# Design review: a minibinder against a yeast allantoicase-domain protein

The target is an allantoicase domain-containing protein from Saccharomycetales, the order that includes baker's yeast. Allantoicase takes part in the breakdown of purines.

Target sequence: MYPDGGIARFKLYGKVSSPIVSGNQQVGIDLASVVNGAVAWSYSDQHFGSADNLLLPGRGHDMSDGWETKRSRSADHTDWVIIKLGRQSSYIQKVIVDTAHYRGNFPQYITVHGYHNEPTDNTDCVELVGKVKVGPDQEHVYNIERDVNIAYIKLTIIPDGGVKRLRVWGR

The binder is a minibinder of 78 residues, with a helix and several strands facing the target.

Starting design: MIELTFDIAFDKNGKVVGAKLVASKNAEPFTDEEIELLKKVAASLAEEPPDLPIDEEGRRVVSFNALGYPFTLIAEEQ

Every structure and every binding outcome described here was computed; nothing was measured.

The site centers on a target strand running from Gly6 to Val16. Side chains along a strand alternate between its two faces, and here one face offered Ala8, Phe10 and Leu12, while the other offered Arg9, Lys11 and Tyr13. In the starting model, two binder strands paired with this target strand through backbone hydrogen bonds: the first around binder residues Ile2 to Phe10, the last around Pro70 to Glu76. Binder Leu4, Phe6, Phe71 and Leu73 covered the greasy face, while Glu3, Asp7 and Glu76 met the basic residues. The binder helix, roughly Leu37 to Ala46, lay over target loops containing Val34, Leu56 and Pro57, with Asp52 and Asn53 nearby. Binder Phe64 to Ala66 ran beside target Val34 to Gly37.

Each variant below was built on the working design of the moment and compared with it.

## 1. I8V + A75Y

Binder Ile8, in the first strand, paired through its backbone with target Ala8 and packed against target Phe10. Binder Ala75, in the last strand, also touched Phe10. The variant shortened the first side chain and greatly enlarged the second.

It came out behind the starting design in the prediction, so neither replacement was kept. The model did not settle on a trustworthy arrangement, which leaves no new contacts to interpret. Tyrosine is much bulkier than alanine and may have crowded the surface at Phe10, but the two replacements were not separated.

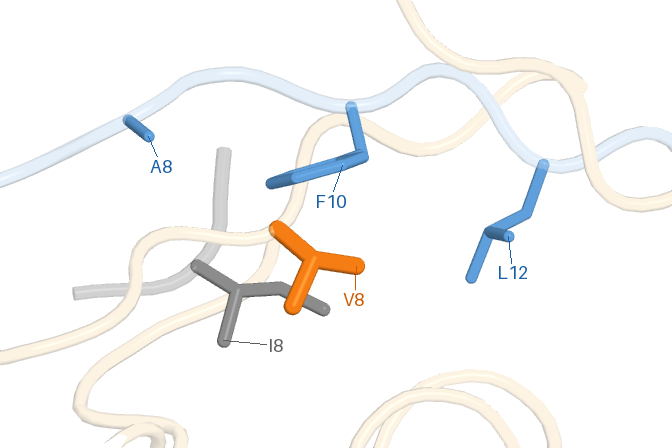
Close-up of I8V near target residues Ala8, Phe10 and Leu12, with the old side chain in gray, the new one in orange and the target in blue. In every panel, a dashed line is a polar contact in that particular model; only those that persist from model to model count as bonds in the text.

## 2. P70D

Binder Pro70 sat at the start of the last strand, where its backbone hydrogen-bonded with the backbone of target Lys15 and its ring rested on that residue. This variant put aspartate there.

The modelled interface improved by a large margin, and P70D became part of the working design. Asp70 kept the backbone pairing with Lys15 and added hydrogen bonds to target Ser17 from both its backbone and its side chain. Binder Gly68 and Asn65 also gained hydrogen bonds to Ser17, while Ile2 lost its packing on Gly14. A likely reason is the removal of proline, whose rigid ring restricts the backbone and leaves its nitrogen without a hydrogen to share.

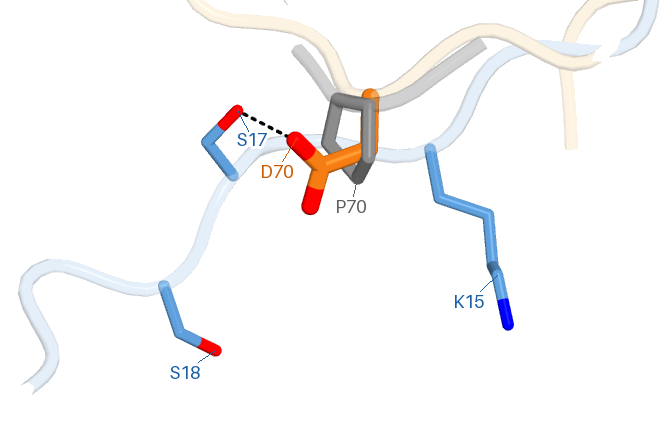
Close-up of P70D near target residues Lys15, Ser17 and Ser18.

## 3. E3F + G68L

In the working design, binder Glu3 packed against target Tyr13, and the backbone of binder Gly68 hydrogen-bonded with Ser17. The variant placed phenylalanine at 3 and leucine at 68.

The modelled interface deteriorated severely, and the working design stayed as it was. No reliable placement of the binder emerged, so the fate of individual contacts is unknown. Glycine can adopt backbone shapes that leucine cannot easily reach, which may have disturbed the turn at 68. The part played by E3F cannot be told apart from that.

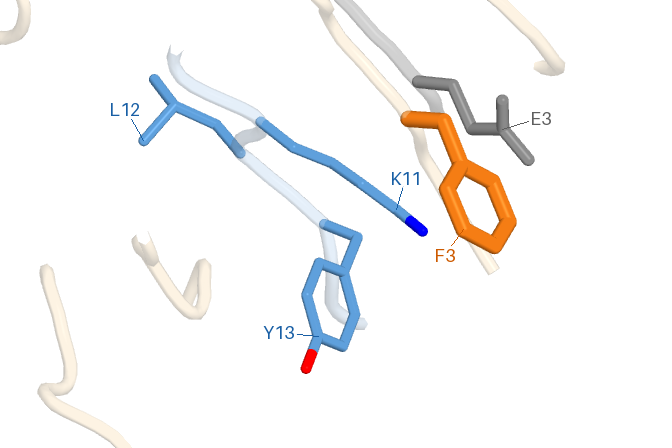
Close-up of E3F near target residues Lys11, Leu12 and Tyr13.

## 4. N65K

Binder Asn65 hydrogen-bonded to target Ser17 through its side chain, and its backbone paired with that of target Gly37. Lysine was longer and carried a positive charge.

This variant fell behind in the prediction, and asparagine was retained. Lys65 held the backbone pairing, now with both Val35 and Gly37, but its side chain no longer reached Ser17 with a hydrogen bond. That loss may have contributed, though the contacts alone do not prove it.

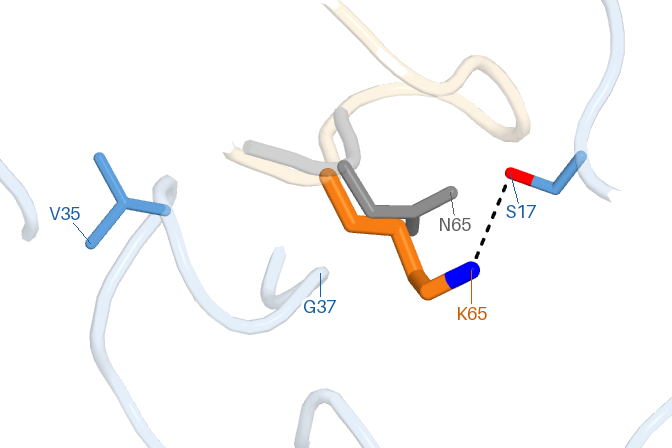
Close-up of N65K near target residues Ser17, Val35 and Gly37.

## 5. K12E + Y69H

Binder Lys12, in a loop, lay against target Asp4, an oppositely charged neighbor. Binder Tyr69 packed on target Lys15 and Val16. The first replacement reversed a charge; the second exchanged one aromatic ring for a smaller one.

The prediction barely separated this variant from the working design, which was left unchanged. Glu12 made only slight contact with Pro3, Asp4 and Gly5, whereas His69 still packed on Lys15 and Val16. Histidine is also flat and aromatic, which may be why it could stand in for tyrosine.

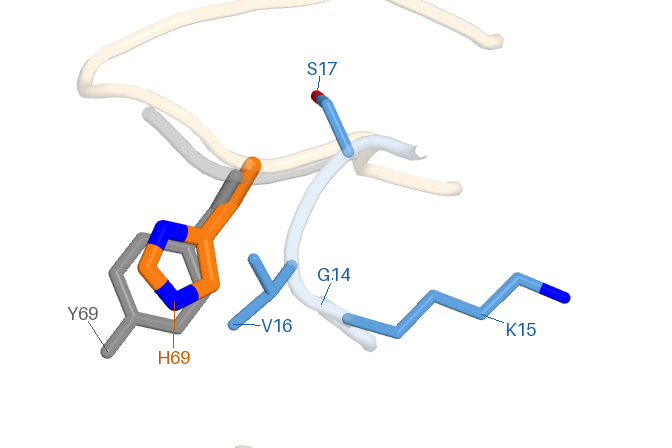
Close-up of Y69H near target residues Gly14, Lys15, Val16 and Ser17.

## 6. K40I + V41I

Both positions lie on the binder helix. Lys40 hydrogen-bonded to target Asn53 and packed against Leu56, while Val41 packed on Val34. Isoleucine replaced each of them.

The variant came out far behind, and both original residues stayed. Ile40 only grazed Leu56 and had no hydrogen bond to Asn53, while Ile41 still packed on Val34. Further along, binder Leu37 lost its contact with Asp52, and binder Glu47 lost a hydrogen bond to His61 and came close to the like-charged Asp65. Binder Lys15 gained a salt bridge with Asp62 and a hydrogen bond to Ser64, without rescuing the result. Losing a polar, charged side chain at 40 is the likelier cause, but the pair was tested only together.

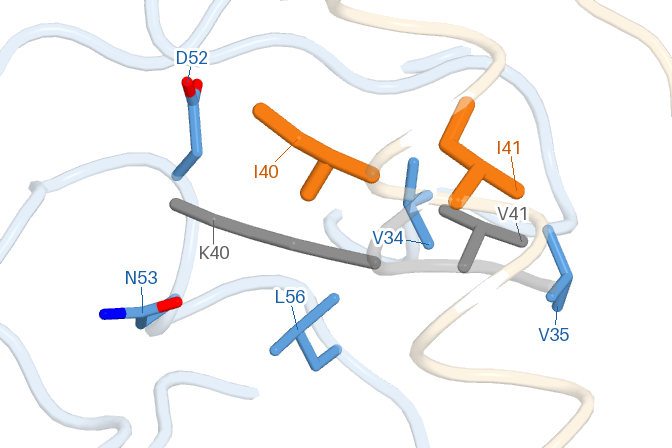
Close-up of V41I and K40I near target residues Val34, Val35, Asp52, Asn53 and Leu56.

## 7. S44R + I74V

Binder Ser44, on the helix, packed on target Pro57 and hydrogen-bonded to its backbone. Binder Ile74, in the last strand, paired with the backbone of Lys11 and packed on Tyr13. The variant introduced a long, positively charged side chain at 44 and trimmed a little bulk at 74.

The modelled interface improved, and both replacements entered the working design. Arg44 still packed on Pro57 and formed a salt bridge with target Asp65 in place of the former hydrogen bond. Val74 kept both of isoleucine's contacts. The new charge pairing is a plausible source of the gain, although the contribution of I74V was not isolated.

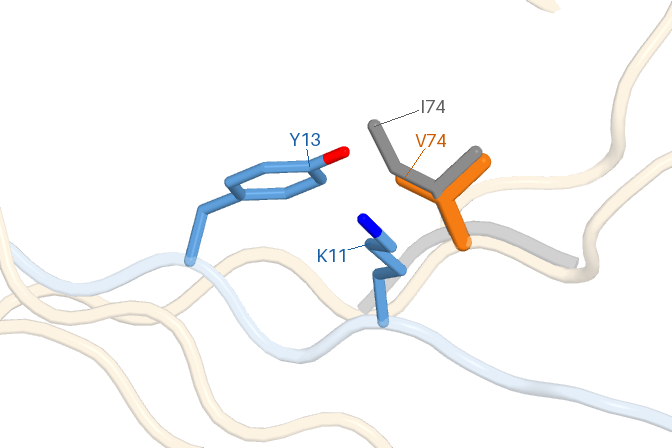
Close-up of I74V near target residues Lys11 and Tyr13.

## 8. G18R

Binder Gly18, in the second strand, made only marginal contact with target Tyr2. Arginine added length and a positive charge at this fringe position.

The predicted standing hardly moved, and glycine was kept. Arg18 found no lasting partner on the target. The site probably lies too far out for a side chain to matter much.

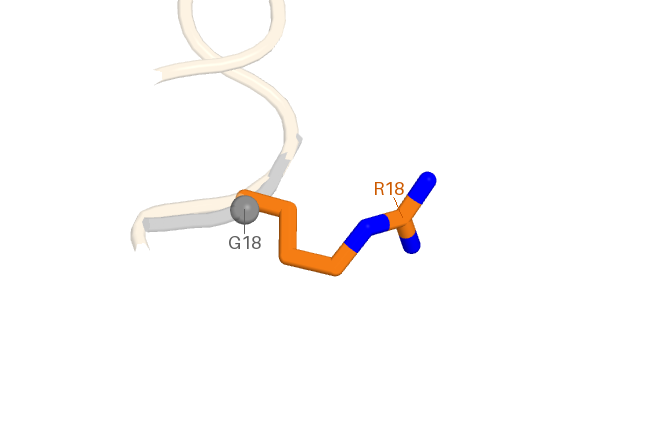
Close-up of G18R, where no target residue is close enough to be drawn.

## 9. V17T + N65K

Binder Val17 packed on target Tyr2. Binder Asn65 hydrogen-bonded to Ser17 and paired through its backbone with Val35 and Gly37. This variant made residue 17 more polar and again brought lysine to 65.

It was on a par with the working design, which did not change. Thr17 made no stable contact, and Lys65 kept the backbone pairings while giving up the hydrogen bond to Ser17. Binder Ala66 also lost its packing on Val34. The side-chain bond from 65 to Ser17 therefore seems helpful at most, not essential: the same lysine had cost more in the earlier background, and the contacts do not show why.

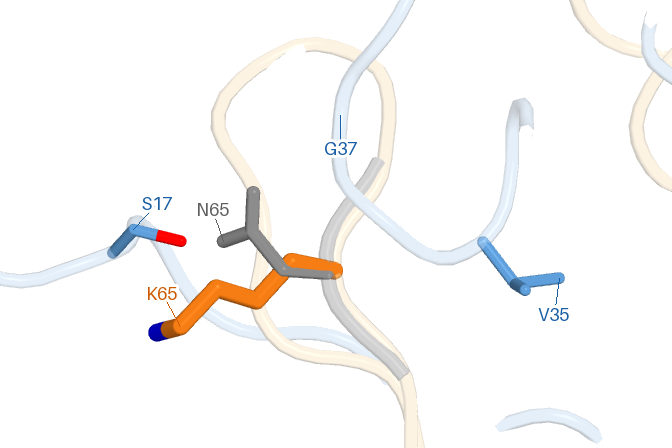
Close-up of N65K near target residues Ser17, Val35 and Gly37.

## 10. E48N + D70L

Binder Glu48, in the loop after the helix, brushed target Gly58. Binder Asp70 paired with the backbone of Lys15 and contacted Ser17 through both backbone and side chain. Asparagine removed the charge at 48, and leucine removed all polarity from the side chain at 70.

The prediction showed no clear shift, and the working design stood. Asn48 had no steady contact. Leu70 retained only the backbone pairing with Lys15, and Gly68 lost one of its hydrogen bonds to Ser17. The surviving backbone pairing may be what counts most at 70.

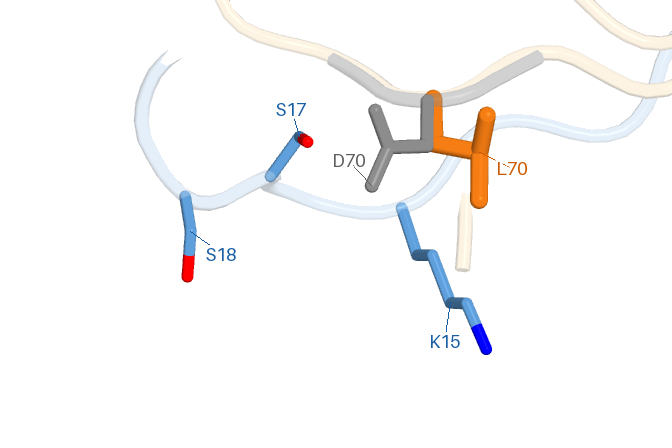
Close-up of D70L near target residues Lys15, Ser17 and Ser18.

## 11. G18L + E76Q

Gly18 was again a marginal neighbor of target Tyr2. Binder Glu76, at the end of the last strand, paired with the backbone of Arg9, packed on Arg9 and Lys11, and formed a salt bridge with Lys11. Leucine made position 18 greasy, and glutamine neutralized position 76.

The variant finished level with the working design, and neither replacement was adopted. Leu18 touched nothing consistently. Gln76 preserved the backbone pairing and the packing but not the salt bridge. Glutamine nearly matches glutamate in size, which may explain why so much of the contact survived.

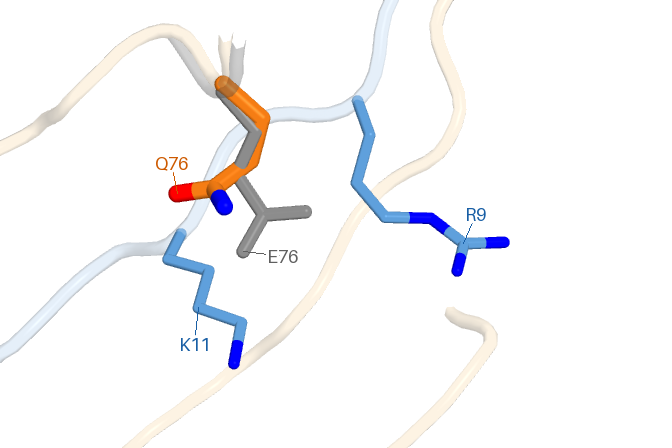
Close-up of E76Q near target residues Arg9 and Lys11.

## 12. E48D + L52W

Glu48 still only skimmed Gly58, and binder Leu52, in a nearby loop, had no steady target contact. Aspartate shortened the acidic side chain at 48, while tryptophan brought a large aromatic surface to 52.

This variant came out ahead, and both replacements joined the working design. Trp52 packed on target Phe10, whereas Asp48 made no stable contact. Aromatic packing at 52 is the more visible explanation, but the two replacements were never tested apart.

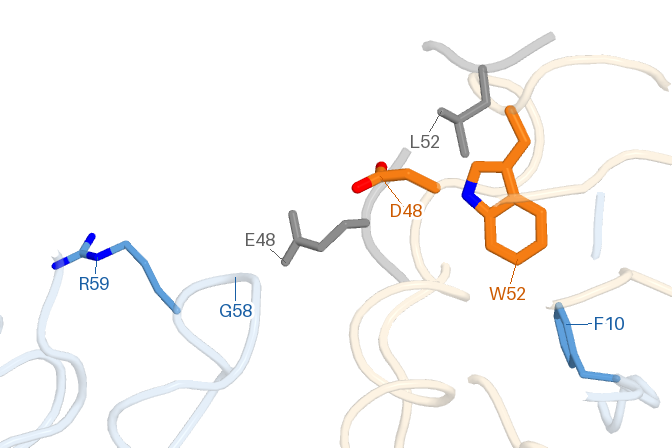
Close-up of E48D and L52W near target residues Phe10, Gly58 and Arg59.

## 13. I8F + L37I

Binder Ile8 paired with the backbone of Ala8 and packed on Phe10. Binder Leu37, at the start of the helix's contact surface, packed on Val34 and Asp52. Phenylalanine enlarged position 8, and isoleucine moved the branching of the side chain at 37.

The modelled interface deteriorated greatly, so both original residues remained. Phe8 reproduced the listed contacts of isoleucine, but Ile37 had no steady contact. Lys40 lost its packing on Leu56, Glu47 on His61 and Ala66 on Val34, while Ile2 regained packing on Gly14. The greater size of Phe8 may have shifted the helix side of the interface, though L37I could equally have weakened it.

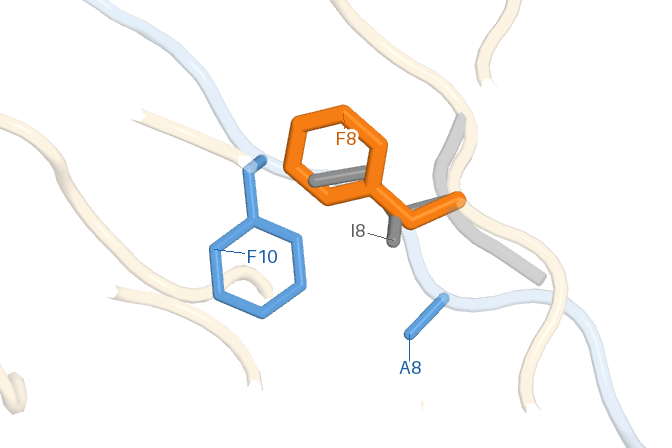
Close-up of I8F near target residues Ala8 and Phe10, with the old binder laid onto the new pose.

## 14. D70H

Asp70 still paired with the backbone of Lys15 and hydrogen-bonded to Ser17 through backbone and side chain. Histidine replaced the acid with an aromatic ring.

The predicted result was essentially unchanged, and aspartate was kept. His70 maintained the backbone pairing and packed on Lys15, but its bonds to Ser17 were gone, as was one from Gly68. Packing on Lys15 may have offset those losses.

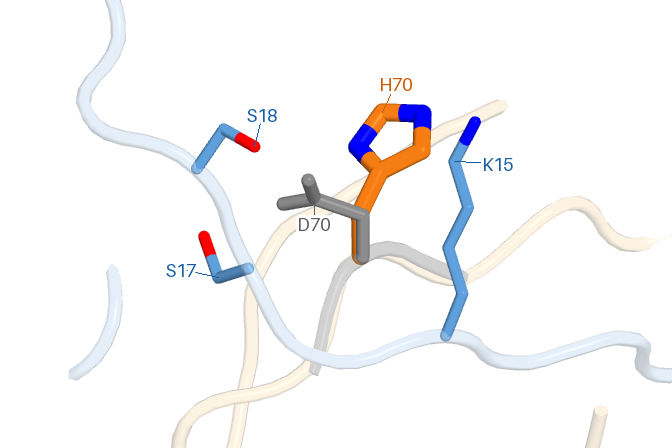
Close-up of D70H near target residues Lys15, Ser17 and Ser18.

## 15. D70S

The same aspartate, with the same contacts to Lys15 and Ser17, was exchanged for serine, which is small, polar and uncharged.

Again the prediction found little to choose between variant and working design, and Asp70 stayed. Ser70 held the backbone pairing with Lys15 but not the contacts with Ser17. Asn65 lost its hydrogen bond to Ser17, and Glu76 its salt bridge with Lys11. The small effect suggests that a negative charge at 70 is not a requirement.

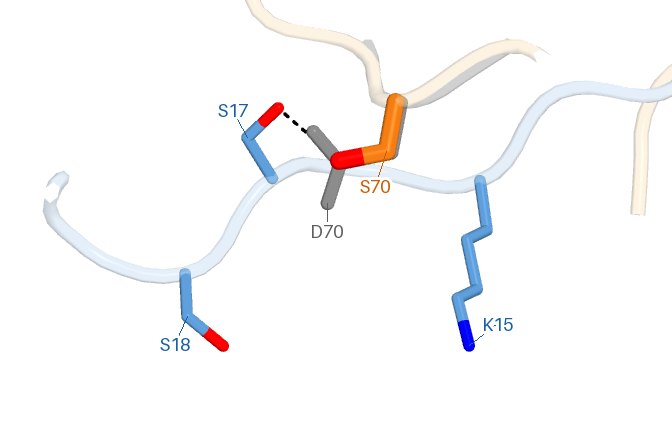
Close-up of D70S near target residues Lys15, Ser17 and Ser18.

## 16. Y69D + V74Y

Binder Tyr69 packed on Lys15 and Val16, and Val74 paired with the backbone of Lys11 while packing on Tyr13. The variant swapped an aromatic ring for a small acid at 69 and added a ring at 74.

It dropped far behind, and the working design was retained. Asp69 had no steady contact. Tyr74 kept its backbone pairing and packed on both Lys11 and Tyr13. The hydrogen bonds from Asn65 and Gly68 to Ser17 disappeared, and binder Arg44 came near target Arg165, a like charge. The loss of aromatic packing at 69 is a reasonable suspect, but V74Y may share the blame.

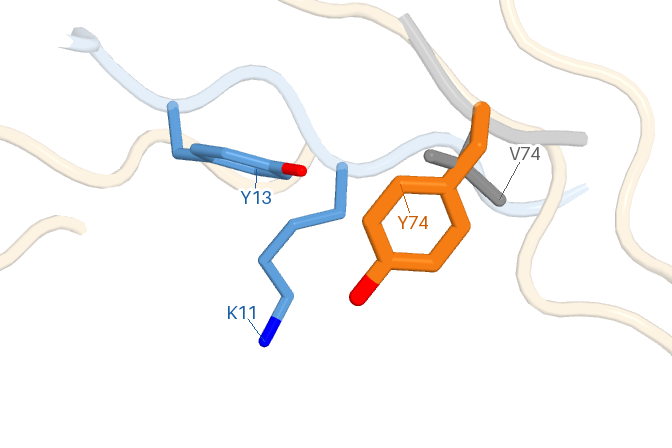
Close-up of V74Y near target residues Lys11 and Tyr13.

## 17. A46V + E47H

On the helix, binder Ala46 packed on Phe10, and binder Glu47 both packed on and hydrogen-bonded to His61. Valine was slightly bulkier; histidine removed the negative charge.

The modelled interface suffered a large setback, and neither replacement was taken up. Oddly, Val46 and His47 reproduced the contacts of the residues they replaced. The visible losses were elsewhere, where Leu37 and Ala66 no longer packed on Val34. Extra bulk at 46 might have nudged the helix, but the contacts do not settle the matter.

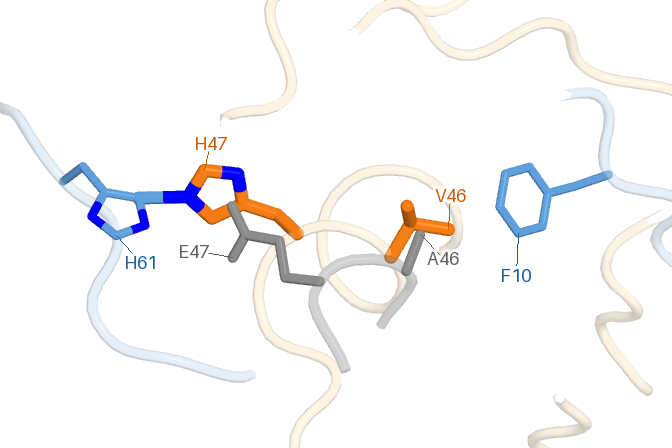
Close-up of E47H and A46V near target residues Phe10 and His61.

## 18. D11E

Binder Asp11, in the loop after the first strand, only just met target Gly5. Glutamate kept the charge and lengthened the side chain.

The variant nevertheless came out far behind, and aspartate remained. Glu11 had no steady contact. Glu47 lost its hydrogen bond to His61, Ala66 lost its packing on Val34, and Arg44 approached Arg165. So slight a contact at 11 does not explain so large a drop; the longer side chain may have disturbed the loop itself.

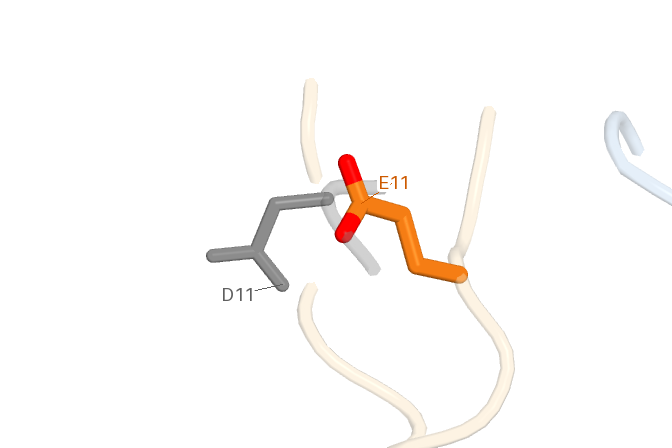
Close-up of D11E, with the old binder laid onto the new pose and no target residue close enough to be drawn.

## The best design and what this target wants

The overall best was the working design left standing after D11E: the starting sequence with P70D, S44R, I74V, E48D and L52W. It was predicted to be far better than the starting design.

Final design: MIELTFDIAFDKNGKVVGAKLVASKNAEPFTDEEIELLKKVAARLAEDPPDWPIDEEGRRVVSFNALGYDFTLVAEEQ

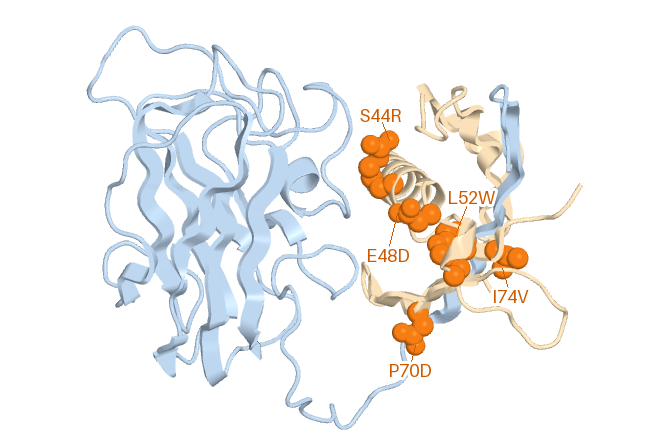
The whole final complex, with the target in pale blue, the binder in pale orange and the side chains that differ from the start shown as orange spheres.

The predictions favored a binder that pairs two strands with target Gly6 to Val16 and fills the greasy face around Phe10 and Leu12. Binder Leu4, Phe6, Phe64, Phe71 and Leu73 supplied that filling in the final model. Ile8 belongs with them: both variants that changed it lost ground, although each carried a second replacement. Trp52 appeared to extend the coverage of Phe10, with the caveat that it arrived together with E48D.

At position 70, the clearest lesson is to avoid proline. Aspartate, histidine and serine were predicted to perform about equally, as was leucine alongside E48N, so the side chain there is a loose choice. Position 69 appears to want an aromatic ring over Lys15 and Val16; tyrosine and histidine served, while aspartate appeared only in a poor pair.

On the helix, the predictions favored leucine at 37, lysine at 40 facing Asp52 and Asn53, and the original Ala46 and Glu47, though each was tested only in a pair. Arginine at 44 suited a neighborhood containing Pro57 and Asp65, but its salt bridge was not among the final model's steady contacts, so that explanation remains tentative.

Opposite the basic residues Arg9 and Lys11, acidic side chains are a sensible match, yet the salt bridge from Glu76 seemed dispensable. Asparagine at 65 was the safer choice, since lysine did worse in one background and no better in another. Positions 17, 18 and 48 offered little leverage. Asp11 deserves caution despite its faint contact: adding a single methylene there was predicted to be very costly.